Scientist: The surface this nanobody covers is an acidic stretch of helix and the loop before it, on an HNH endonuclease family protein from Listeria monocytogenes.

The target sequence is: IIADDVFLNNFSSFKTTNKLGLRYILKKINDSYSKEIAVLNDNNKIHLEHIMPIKADGWDIIKEEHEEYLWKIGNLTLLGSEYNKKSTNKIFNDKKDIYEYSEVQLTRKLLDYDEWNIDVIKERQVELAELAVNIWKV

The starting binder is: QVQLVESGGGLVQPRGSLRLSCAASGFTFRPGVMSWYRQAPGKEREMVSTIFIRIELINYSDSVKGRFTISRDNAKNTVYLHMNSLKPEDTAVYYCNARGRDDGPWGQGTQVTVSS

Folding the sequences together gives this model.
Amino acid sequence: IIADDVFLNNFSSFKTTNKLGLRYILKKINDSYSKEIAVLNDNNKIHLEHIMPIKADGWDIIKEEHEEYLWKIGNLTLLGSEYNKKSTNKIFNDKKDIYEYSEVQLTRKLLDYDEWNIDVIKERQVELAELAVNIWKV
Amino acid sequence: QVQLVESGGGLVQPRGSLRLSCAASGFTFRPGVMSWYRQAPGKEREMVSTIFIRIELINYSDSVKGRFTISRDNAKNTVYLHMNSLKPEDTAVYYCNARGRDDGPWGQGTQVTVSS
């Protein structure tokens, strides 16, 4: 494992389009919520879900902020393929109607958020970083 | 406009106790991360304690572990810092912060002075 301080510095501002790496990190965080790993069947392959979507029509966001935060790990979760298709570009409250049926604990935790904007993404970056510290042991 | 108001500071004898309060208002969302920082004269601001409400985690700096306790009143968006066994080294202006980041927002702070 890479030295924890190097990992934490990179994690707190972490932004990448490396989907395999993002899936790995998010899955490890998801698994930390349960003694048992949820069984996810192949018909619902797990995809990266942009909470603030790639096409943000209907979202109150300017282009520069959207580009900066779209791929921040704090804007990402995991979602089964059928739910991911339904979620698409919906606004956050509509996405929550879908997320509540997900078996992915990381995604179910999003039900605890009242709204989704840049400030929330920044806050979740910090929350995920702290979970990562505990998972990869300091 | 986000506002953070610290209170509860004062002059206290060594080994004494104080409770600091941080009231938060003006947020468009409920903060899930709130922190206490302190700054002694001539020193940089340092983290004292952080509470991560959504992930149910509490961090303390090594210098205050076992002596300080952070807590939150969810109904009031208020965070407390219970300080026990105070030492002269704890003398500082104490600040609260939302989102657990050093870029703000910051309150005005409350002075804690531990005298001999």
């Amino acid at each position: 494992i890479i030295a924890d301080d190097v990992f934490l510095n990179n994690f707190s501002s972490f932004k990448t389009t490396n989907k395999l790496g993002l899936r790995y990190i998010l899955k490890k965080i998801n698994d930390s919520y349960s003694k048992e790993i949820a069984v996810l069947n192949d018909n619902n392959k797990i995809h990266l879900e942009h909470i603030m979507p790639i096409k943000a029509d209907g979202w109150d966001i300017i282009k520069e902020e959207h580009e900066e935060y779209l791929w921040k790990i704090g804007n990402l979760t995991l979602l089964g393929s059928e739910y991911n298709k339904k979620s698409t570009n919906k606004i956050f409250n509509d996405k929550k109607d879908i997320y509540e049926y997900s078996e992915v604990q990381l995604t179910r935790k999003l039900l605890d958020y009242d709204e989704w904007n840049i400030d929330v993404i920044k806050e979740r970056q910090v929350e995920l970083a702290e979970l990562a510290v505990n998972i990869w042991k300091v | 406009q986000v506002q953070l108001v610290e209170s509860g500071g004062g002059l206290v004898q060594p080994r004494g106790s104080l409770r600091l309060s941080c009231a938060a208002s003006g947020f468009t969302f409920r903060p899930g991360v709130m922190s206490w920082y302190r700054q002694a004269p001539g020193k940089e601001r340092e983290m004292v304690s952080t509470i991560f409400i959504r992930i149910e985690l509490i961090n303390y700096s090594d210098s205050v572990k076992g002596r300080f306790t952070i807590s939150r009143d969810n109904a009031k968006n208020t965070v407390y810092l219970h300080m026990n066994s105070l030492k002269p080294e704890d003398t500082a202006v104490y600040y609260c912060n939302a989102r657990g980041r050093d870029d703000g927002p910051w309150g005005q702070g409350t002075q804690v002075t531990v005298s001999s």

Numbering is sequential along each chain, with no antibody scheme. How do the two meet?

Colleague: The binder's CDR1 lies by the target's Glu115 and Glu123, CDR2 follows the helix toward Glu130, and CDR3 reaches Asp119. All structures and outcomes here are computed predictions, untested by experiment. Each trial is compared with the template, the best design so far.

Scientist: In CDR1, the binder's Thr28 hydrogen-bonds to the target's Glu115. How does Thr28→Gly bind compared with the template?

Colleague: Far more weakly, the prediction says, with no reliable pose. Glycine removes the hydroxyl and may also make the loop too flexible.

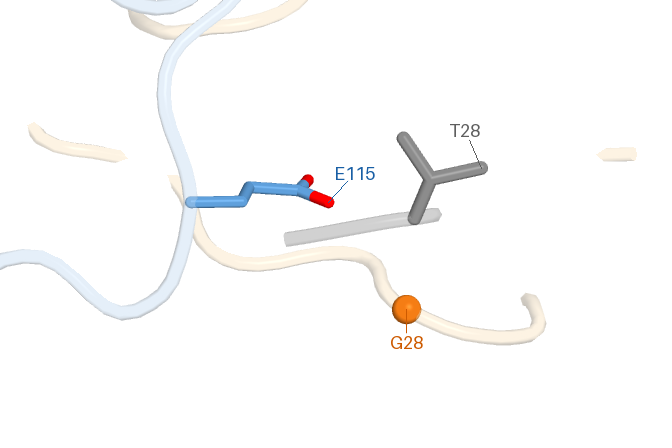
Thr28→Gly near the target's Glu115, laid onto the template's pose, with the old side chain gray, the new residue orange and target residues blue. Only one of the repeated predictions is pictured each time, with dashes for its possible hydrogen bonds; the text goes by what most predictions agree on, which may be fewer bonds.

Scientist: The binder's Pro31 grazes the target's Glu123. In CDR2, Arg54 packs on Tyr113 and Glu127 and forms salt bridges with Glu123 and Glu127, while Glu56 has no steady contact. Should Pro31→Ser/Arg54→Gly/Glu56→Asp bind worse?

Colleague: Yes, it is predicted to be far worse, and its placement is uncertain. Losing arginine's charge among the glutamates is a plausible cause, but the three mutations can't be separated.

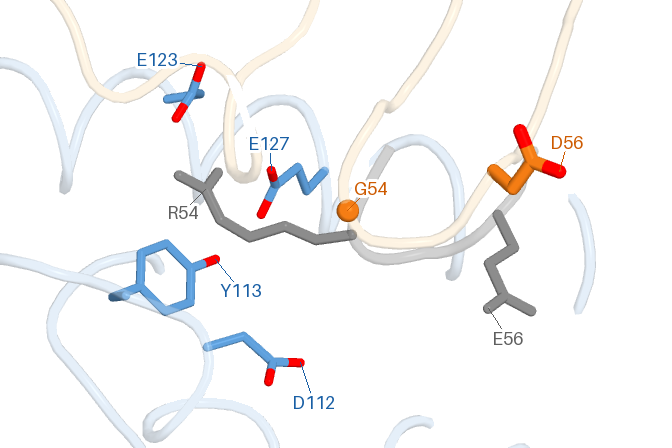
Arg54→Gly/Glu56→Asp on the template's pose, with the target's Tyr113, Glu123 and Glu127.

Scientist: The backbone of the binder's Gly32 hydrogen-bonds to the target's Glu123. Would Gly32→Asp tighten or loosen the grip?

Colleague: Loosen it greatly, as modelled, leaving no dependable pose. Aspartate probably brings bulk and negative charge where the backbone must approach a carboxylate.

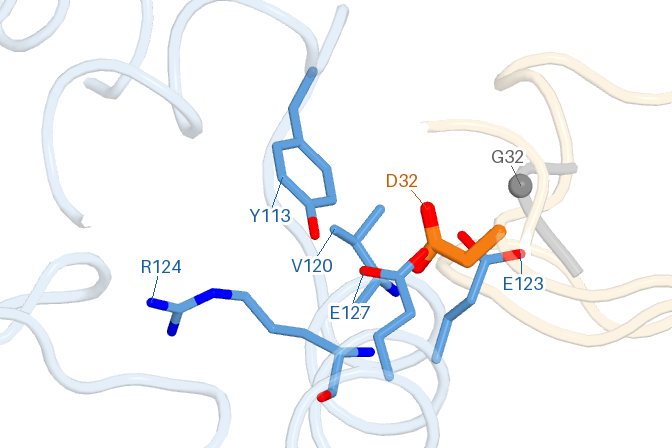
Gly32→Asp on the template's pose, with the target's Tyr113, Glu123 and Glu127.

Scientist: The binder's Arg30 forms a salt bridge with the target's Asp114. Val33 bonds to Glu123 through its backbone and packs on Glu123 and Glu127, and Leu57 brushes Glu130 and Asn134. Which binds more tightly, Arg30→Asn/Val33→Asn/Leu57→Gln or the template?

Colleague: The template, by prediction, and the variant has no clear pose. Neutral amides replace a positive charge and two hydrophobic side chains, and any of these changes might matter.

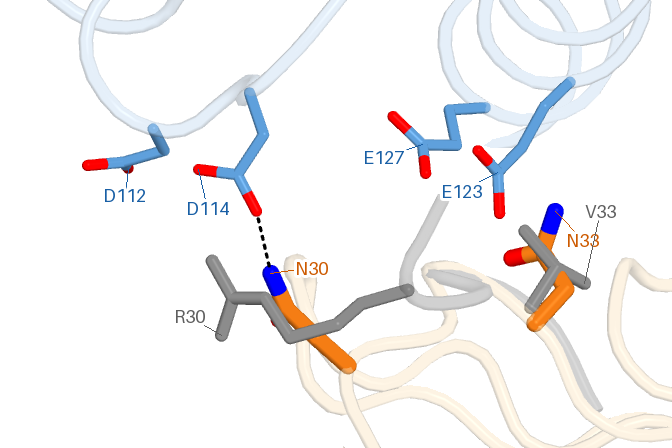
Arg30→Asn/Val33→Asn with the target's Asp114, Glu123 and Glu127.

Scientist: In CDR3, the binder's Gly100 only just reaches the target's Val126. Is binding preserved with Gly100→Ala?

Colleague: No, predicted binding drops sharply, and no pose is convincing. So faint a contact doesn't explain that. Perhaps the loop needs a backbone shape that favors glycine.

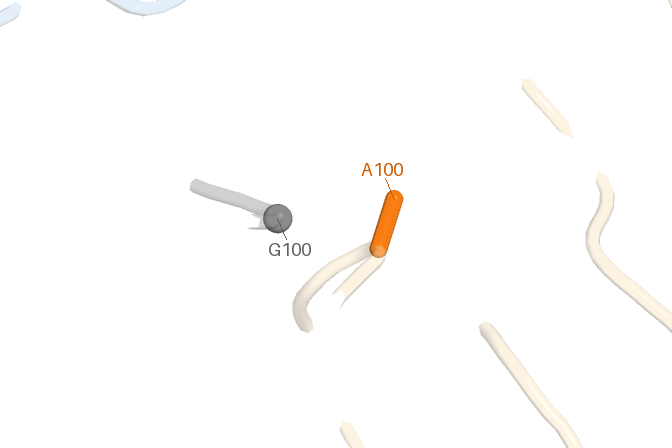
Gly100→Ala, with no target residue close enough to be drawn.

Scientist: The binder's Phe52 packs on the target's Val126, Glu127 and Glu130, Asn59 hydrogen-bonds to Glu130, and Pro31 skims Glu123. Does Pro31→Asn/Phe52→Ile/Asn59→Tyr make the binder less sticky toward the target?

Colleague: Yes, much less sticky in the prediction, with no settled pose. Aromatic packing, a polar contact and loop stiffness could all suffer, so no single mutation can be blamed.

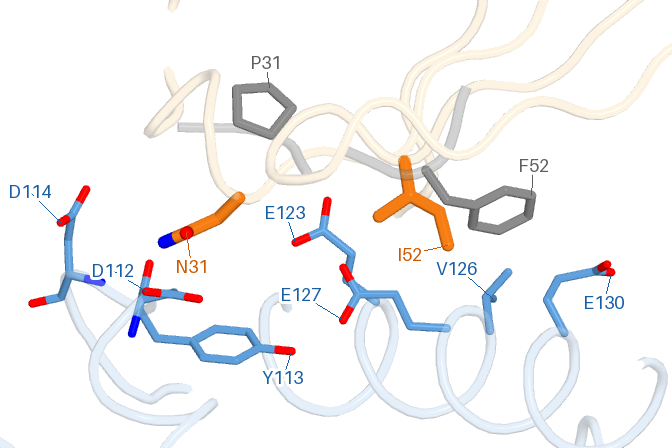
Pro31→Asn/Phe52→Ile on the template's pose, with the target's Glu123, Val126, Glu127 and Glu130.

Scientist: The binder's Leu57 lightly touches the target's Glu130 and Asn134. How does Leu57→Tyr compare with the template?

Colleague: It is expected to bind about equally, so the template stays. Tyrosine packs on Glu130, but the binder's Phe29 loses its packing on Asp119 and Val120, and Ile55 comes off Glu127. The gain and losses may cancel.

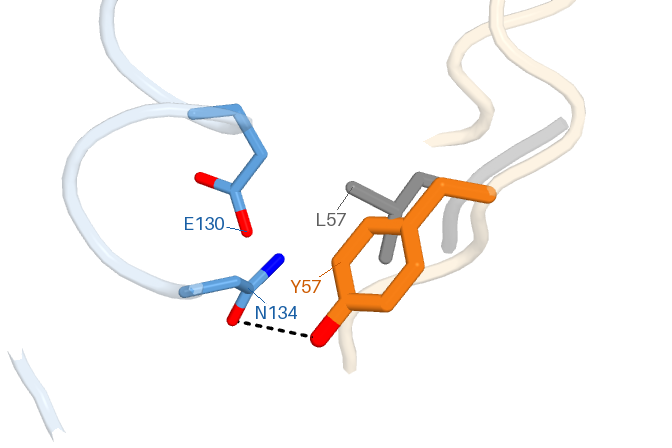
Leu57→Tyr with the target's Glu130 and Asn134.

Scientist: In CDR1, the binder's Phe29 packs on the target's Glu115, Asp119 and Val120, and its backbone bonds to Glu115. Should Phe29→His bind worse?

Colleague: No, it is predicted to be about the same, and it isn't kept. Histidine retains the backbone bond and the packing on Glu115 and Val120, while the Asp119 contact and Arg30's salt bridge disappear. Apparently neither of those is essential.

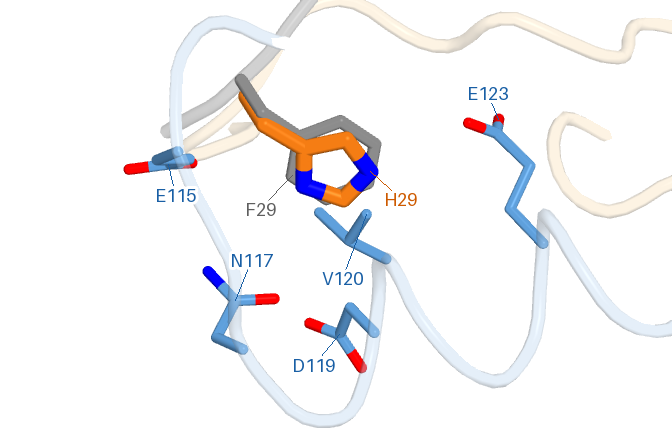
Phe29→His with the target's Glu115, Asp119 and Val120.

Scientist: The binder's Thr28 bonds to the target's Glu115, Arg54 pairs with Glu123 and Glu127, and Arg99 in CDR3 pairs with Asp119. Would Thr28→Val/Arg54→Leu/Arg99→Lys tighten or loosen the grip?

Colleague: The computed grip is far looser, with no trustworthy pose. Lysine keeps the charge at 99, but valine lacks the hydroxyl and leucine can't form salt bridges. Position 54 is again a suspect, though not an isolated one.

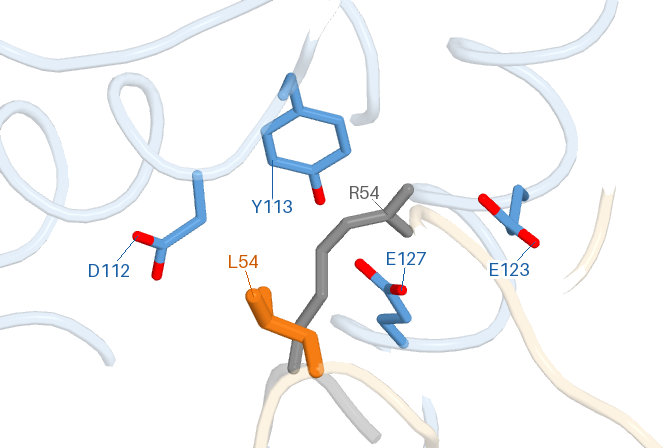
Arg54→Leu on the template's pose, with the target's Tyr113, Glu123 and Glu127.

Scientist: The binder's Phe29 rests on the target's Glu115, Asp119 and Val120, while Arg30 pairs with Asp114 and Arg99 with Asp119. Which binds more tightly, Phe29→Tyr/Arg30→Tyr/Arg99→Tyr or the template?

Colleague: The template is predicted to, and the variant's position is unresolved. Giving up positive charge against an acidic surface may hurt, as may the added ring bulk.

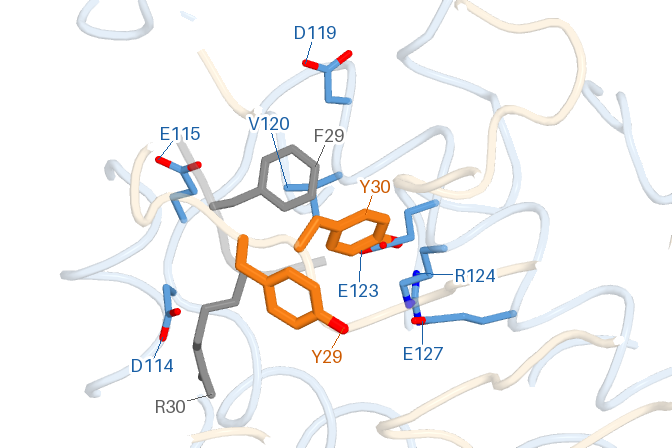
Phe29→Tyr/Arg30→Tyr on the template's pose, with the target's Asp114, Glu115, Asp119 and Val120.

Scientist: The binder's Val33 sits against the target's Glu123 and Glu127, its backbone bonded to Glu123. Is binding preserved with Val33→Lys?

Colleague: No, modelled binding is greatly reduced, without a reliable pose. Despite the nearby acids, this spot probably wants compact hydrophobic packing against their carbon chains, which a long, charged lysine supplies poorly.

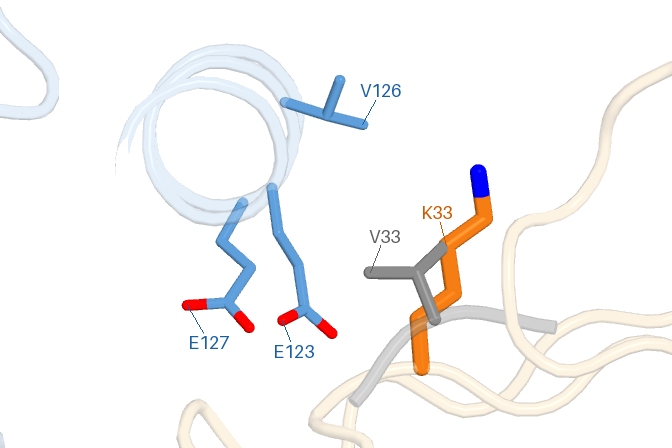
Val33→Lys with the target's Glu123, Val126 and Glu127.

Scientist: The binder's Arg54 lies on the target's Tyr113 and bridges Glu123 and Glu127. With Arg54→His alone, is the binder less sticky?

Colleague: Yes, far less by prediction, and no pose stands out. Histidine is shorter and mostly neutral. Arginine's reach and charge seem necessary, which also fits the glycine and leucine variants.

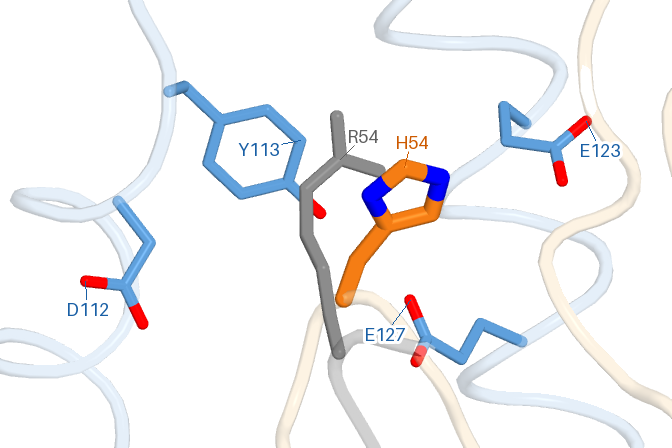
Arg54→His on the template's pose, with the target's Tyr113, Glu123 and Glu127.

Scientist: The binder's Phe52 covers the target's Val126, Glu127 and Glu130. How does Phe52→Ile bind when made alone?

Colleague: It is expected to bind much more weakly than the template, with its placement in doubt. A branched side chain probably can't replace the flat ring against the helix. This mutation could by itself account for the earlier triple variant containing it.

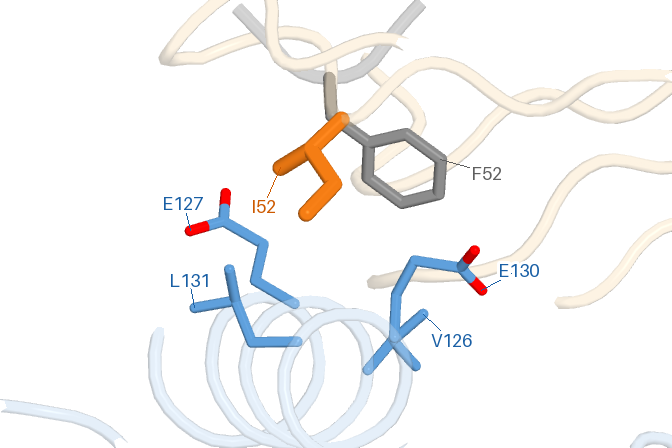
Phe52→Ile with the target's Val126, Glu127 and Glu130.

Scientist: The binder's Val33 packs on the target's Glu123 and Glu127, with that backbone bond to Glu123. Should Val33→Ile bind worse?

Colleague: No, it is predicted to bind better, and it becomes the template. Isoleucine keeps those contacts and also reaches Val126, which the binder's Phe52 now leaves. Arg101 in CDR3 gains a salt bridge with Asp119, while Arg30 loses its bridge with Asp114. The extra carbon likely improves the hydrophobic fit, something neither lysine nor asparagine would offer.

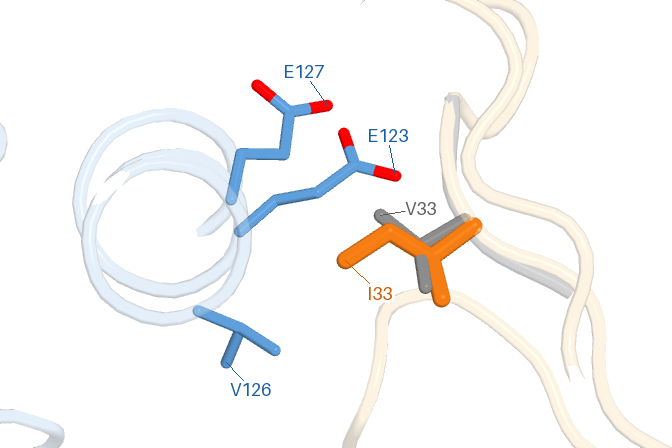
Val33→Ile with the target's Glu123, Val126 and Glu127.

Scientist: On this template, the binder's Pro31 makes only slight contact with the target's Glu123. Would Pro31→Thr tighten or loosen the grip?

Colleague: Loosen it, according to the prediction. Threonine packs on Asp112 and Tyr113, the binder's Arg30 bonds to Asp112's backbone and Asp114, and Phe52 regains Val126. But Gly32 and Arg54 lose their bonds to Glu123, and Ile55 leaves Glu130. Proline may hold the loop in register with Glu123, which would also fit the serine and asparagine variants.

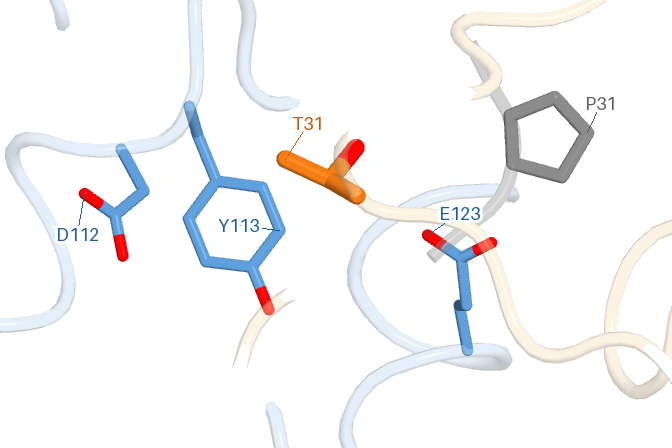
Pro31→Thr, with the old binder laid onto the new pose beside the target's Asp112, Tyr113 and Glu123.

Scientist: In the template carrying Ile33, the binder's Phe29 packs on the target's Asp119 and Val120. Which binds more tightly, Phe29→Ser or the template?

Colleague: The variant is predicted to, and it becomes the template. Serine gives up that packing to rest on Glu115 and hydrogen-bond to it. A smaller side chain may settle more easily against the target's loop, and the histidine result already suggested that phenylalanine is replaceable.

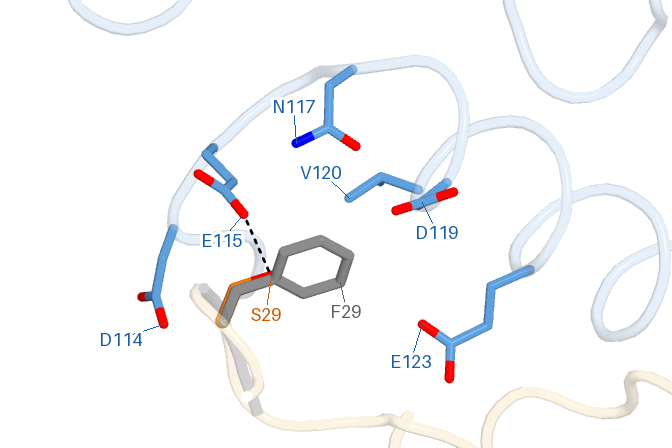
Phe29→Ser with the target's Glu115, Asp119 and Val120.

Scientist: The binder's Ser29 now bonds to and packs on the target's Glu115. In CDR2, Ile53 has no steady contact, and Leu57 grazes Glu130, Leu131 and Asn134. Is binding preserved with Ser29→Val/Ile53→Ser/Leu57→Lys?

Colleague: Preserved and improved, as modelled, so all three are kept. Valine packs on Glu115 and Val120, Ser53 makes no steady contact, and lysine packs on Glu130 and forms a salt bridge with it. That charge pairing, unavailable to tyrosine or glutamine, may help, but no mutation can be credited alone. The hydrogen bonds to Glu115 from positions 28 and 29 are gone, so glycine's effect at 28 probably involves more than a missing bond.

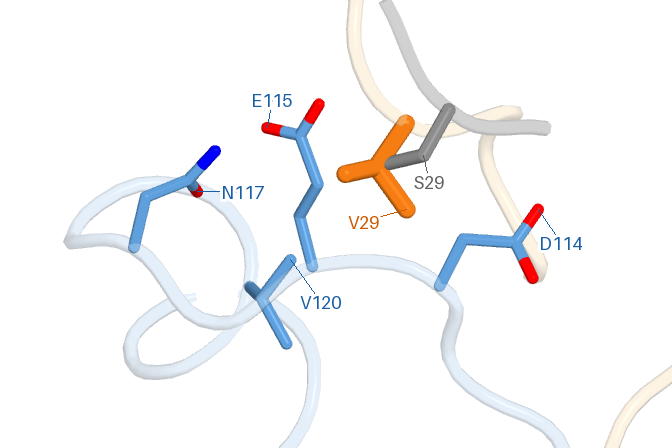
Ser29→Val with the target's Glu115 and Val120.

Scientist: Which design is best overall?

Colleague: This one, which is Phe29→Val/Val33→Ile/Ile53→Ser/Leu57→Lys relative to the start. It is predicted to bind far better than the starting binder, though confidence in its interface is only moderate.

Its sequence is: QVQLVESGGGLVQPRGSLRLSCAASGFTVRPGIMSWYRQAPGKEREMVSTIFSRIEKINYSDSVKGRFTISRDNAKNTVYLHMNSLKPEDTAVYYCNARGRDDGPWGQGTQVTVSS

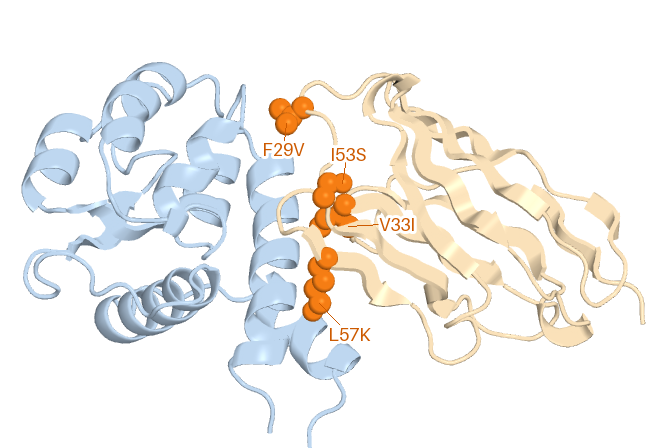
The final complex, with the target pale blue, the binder pale orange and side chains that differ from the start as orange spheres.

Scientist: What does this target want from a binder?

Colleague: The predictions favor well-placed positive charge, with hydrophobic packing along the helix. The target's Glu123 is central: it takes backbone hydrogen bonds from the binder's Gly32 and Ile33 and salt bridges from Arg54 and, in the final design, Arg99. Arg54 also holds Glu127 and lies on Tyr113. Position 33 favors a branched hydrophobic side chain that reaches Val126, and 52 favors its aromatic ring. Ile55 covers Glu127, Glu130 and Leu131, while Lys57 and Asn59 give Glu130 polar partners. Position 29 is more tolerant, and the best designs have a small side chain there.

The predictions argue against replacing Arg54, adding side chains at Gly32 or Gly100, exchanging Pro31, or putting glycine at 28. They also warn against adding positive charge indiscriminately: lysine at 33 is strongly disfavored, and the binder's Arg101 ends up beside the like charge of the target's Lys122.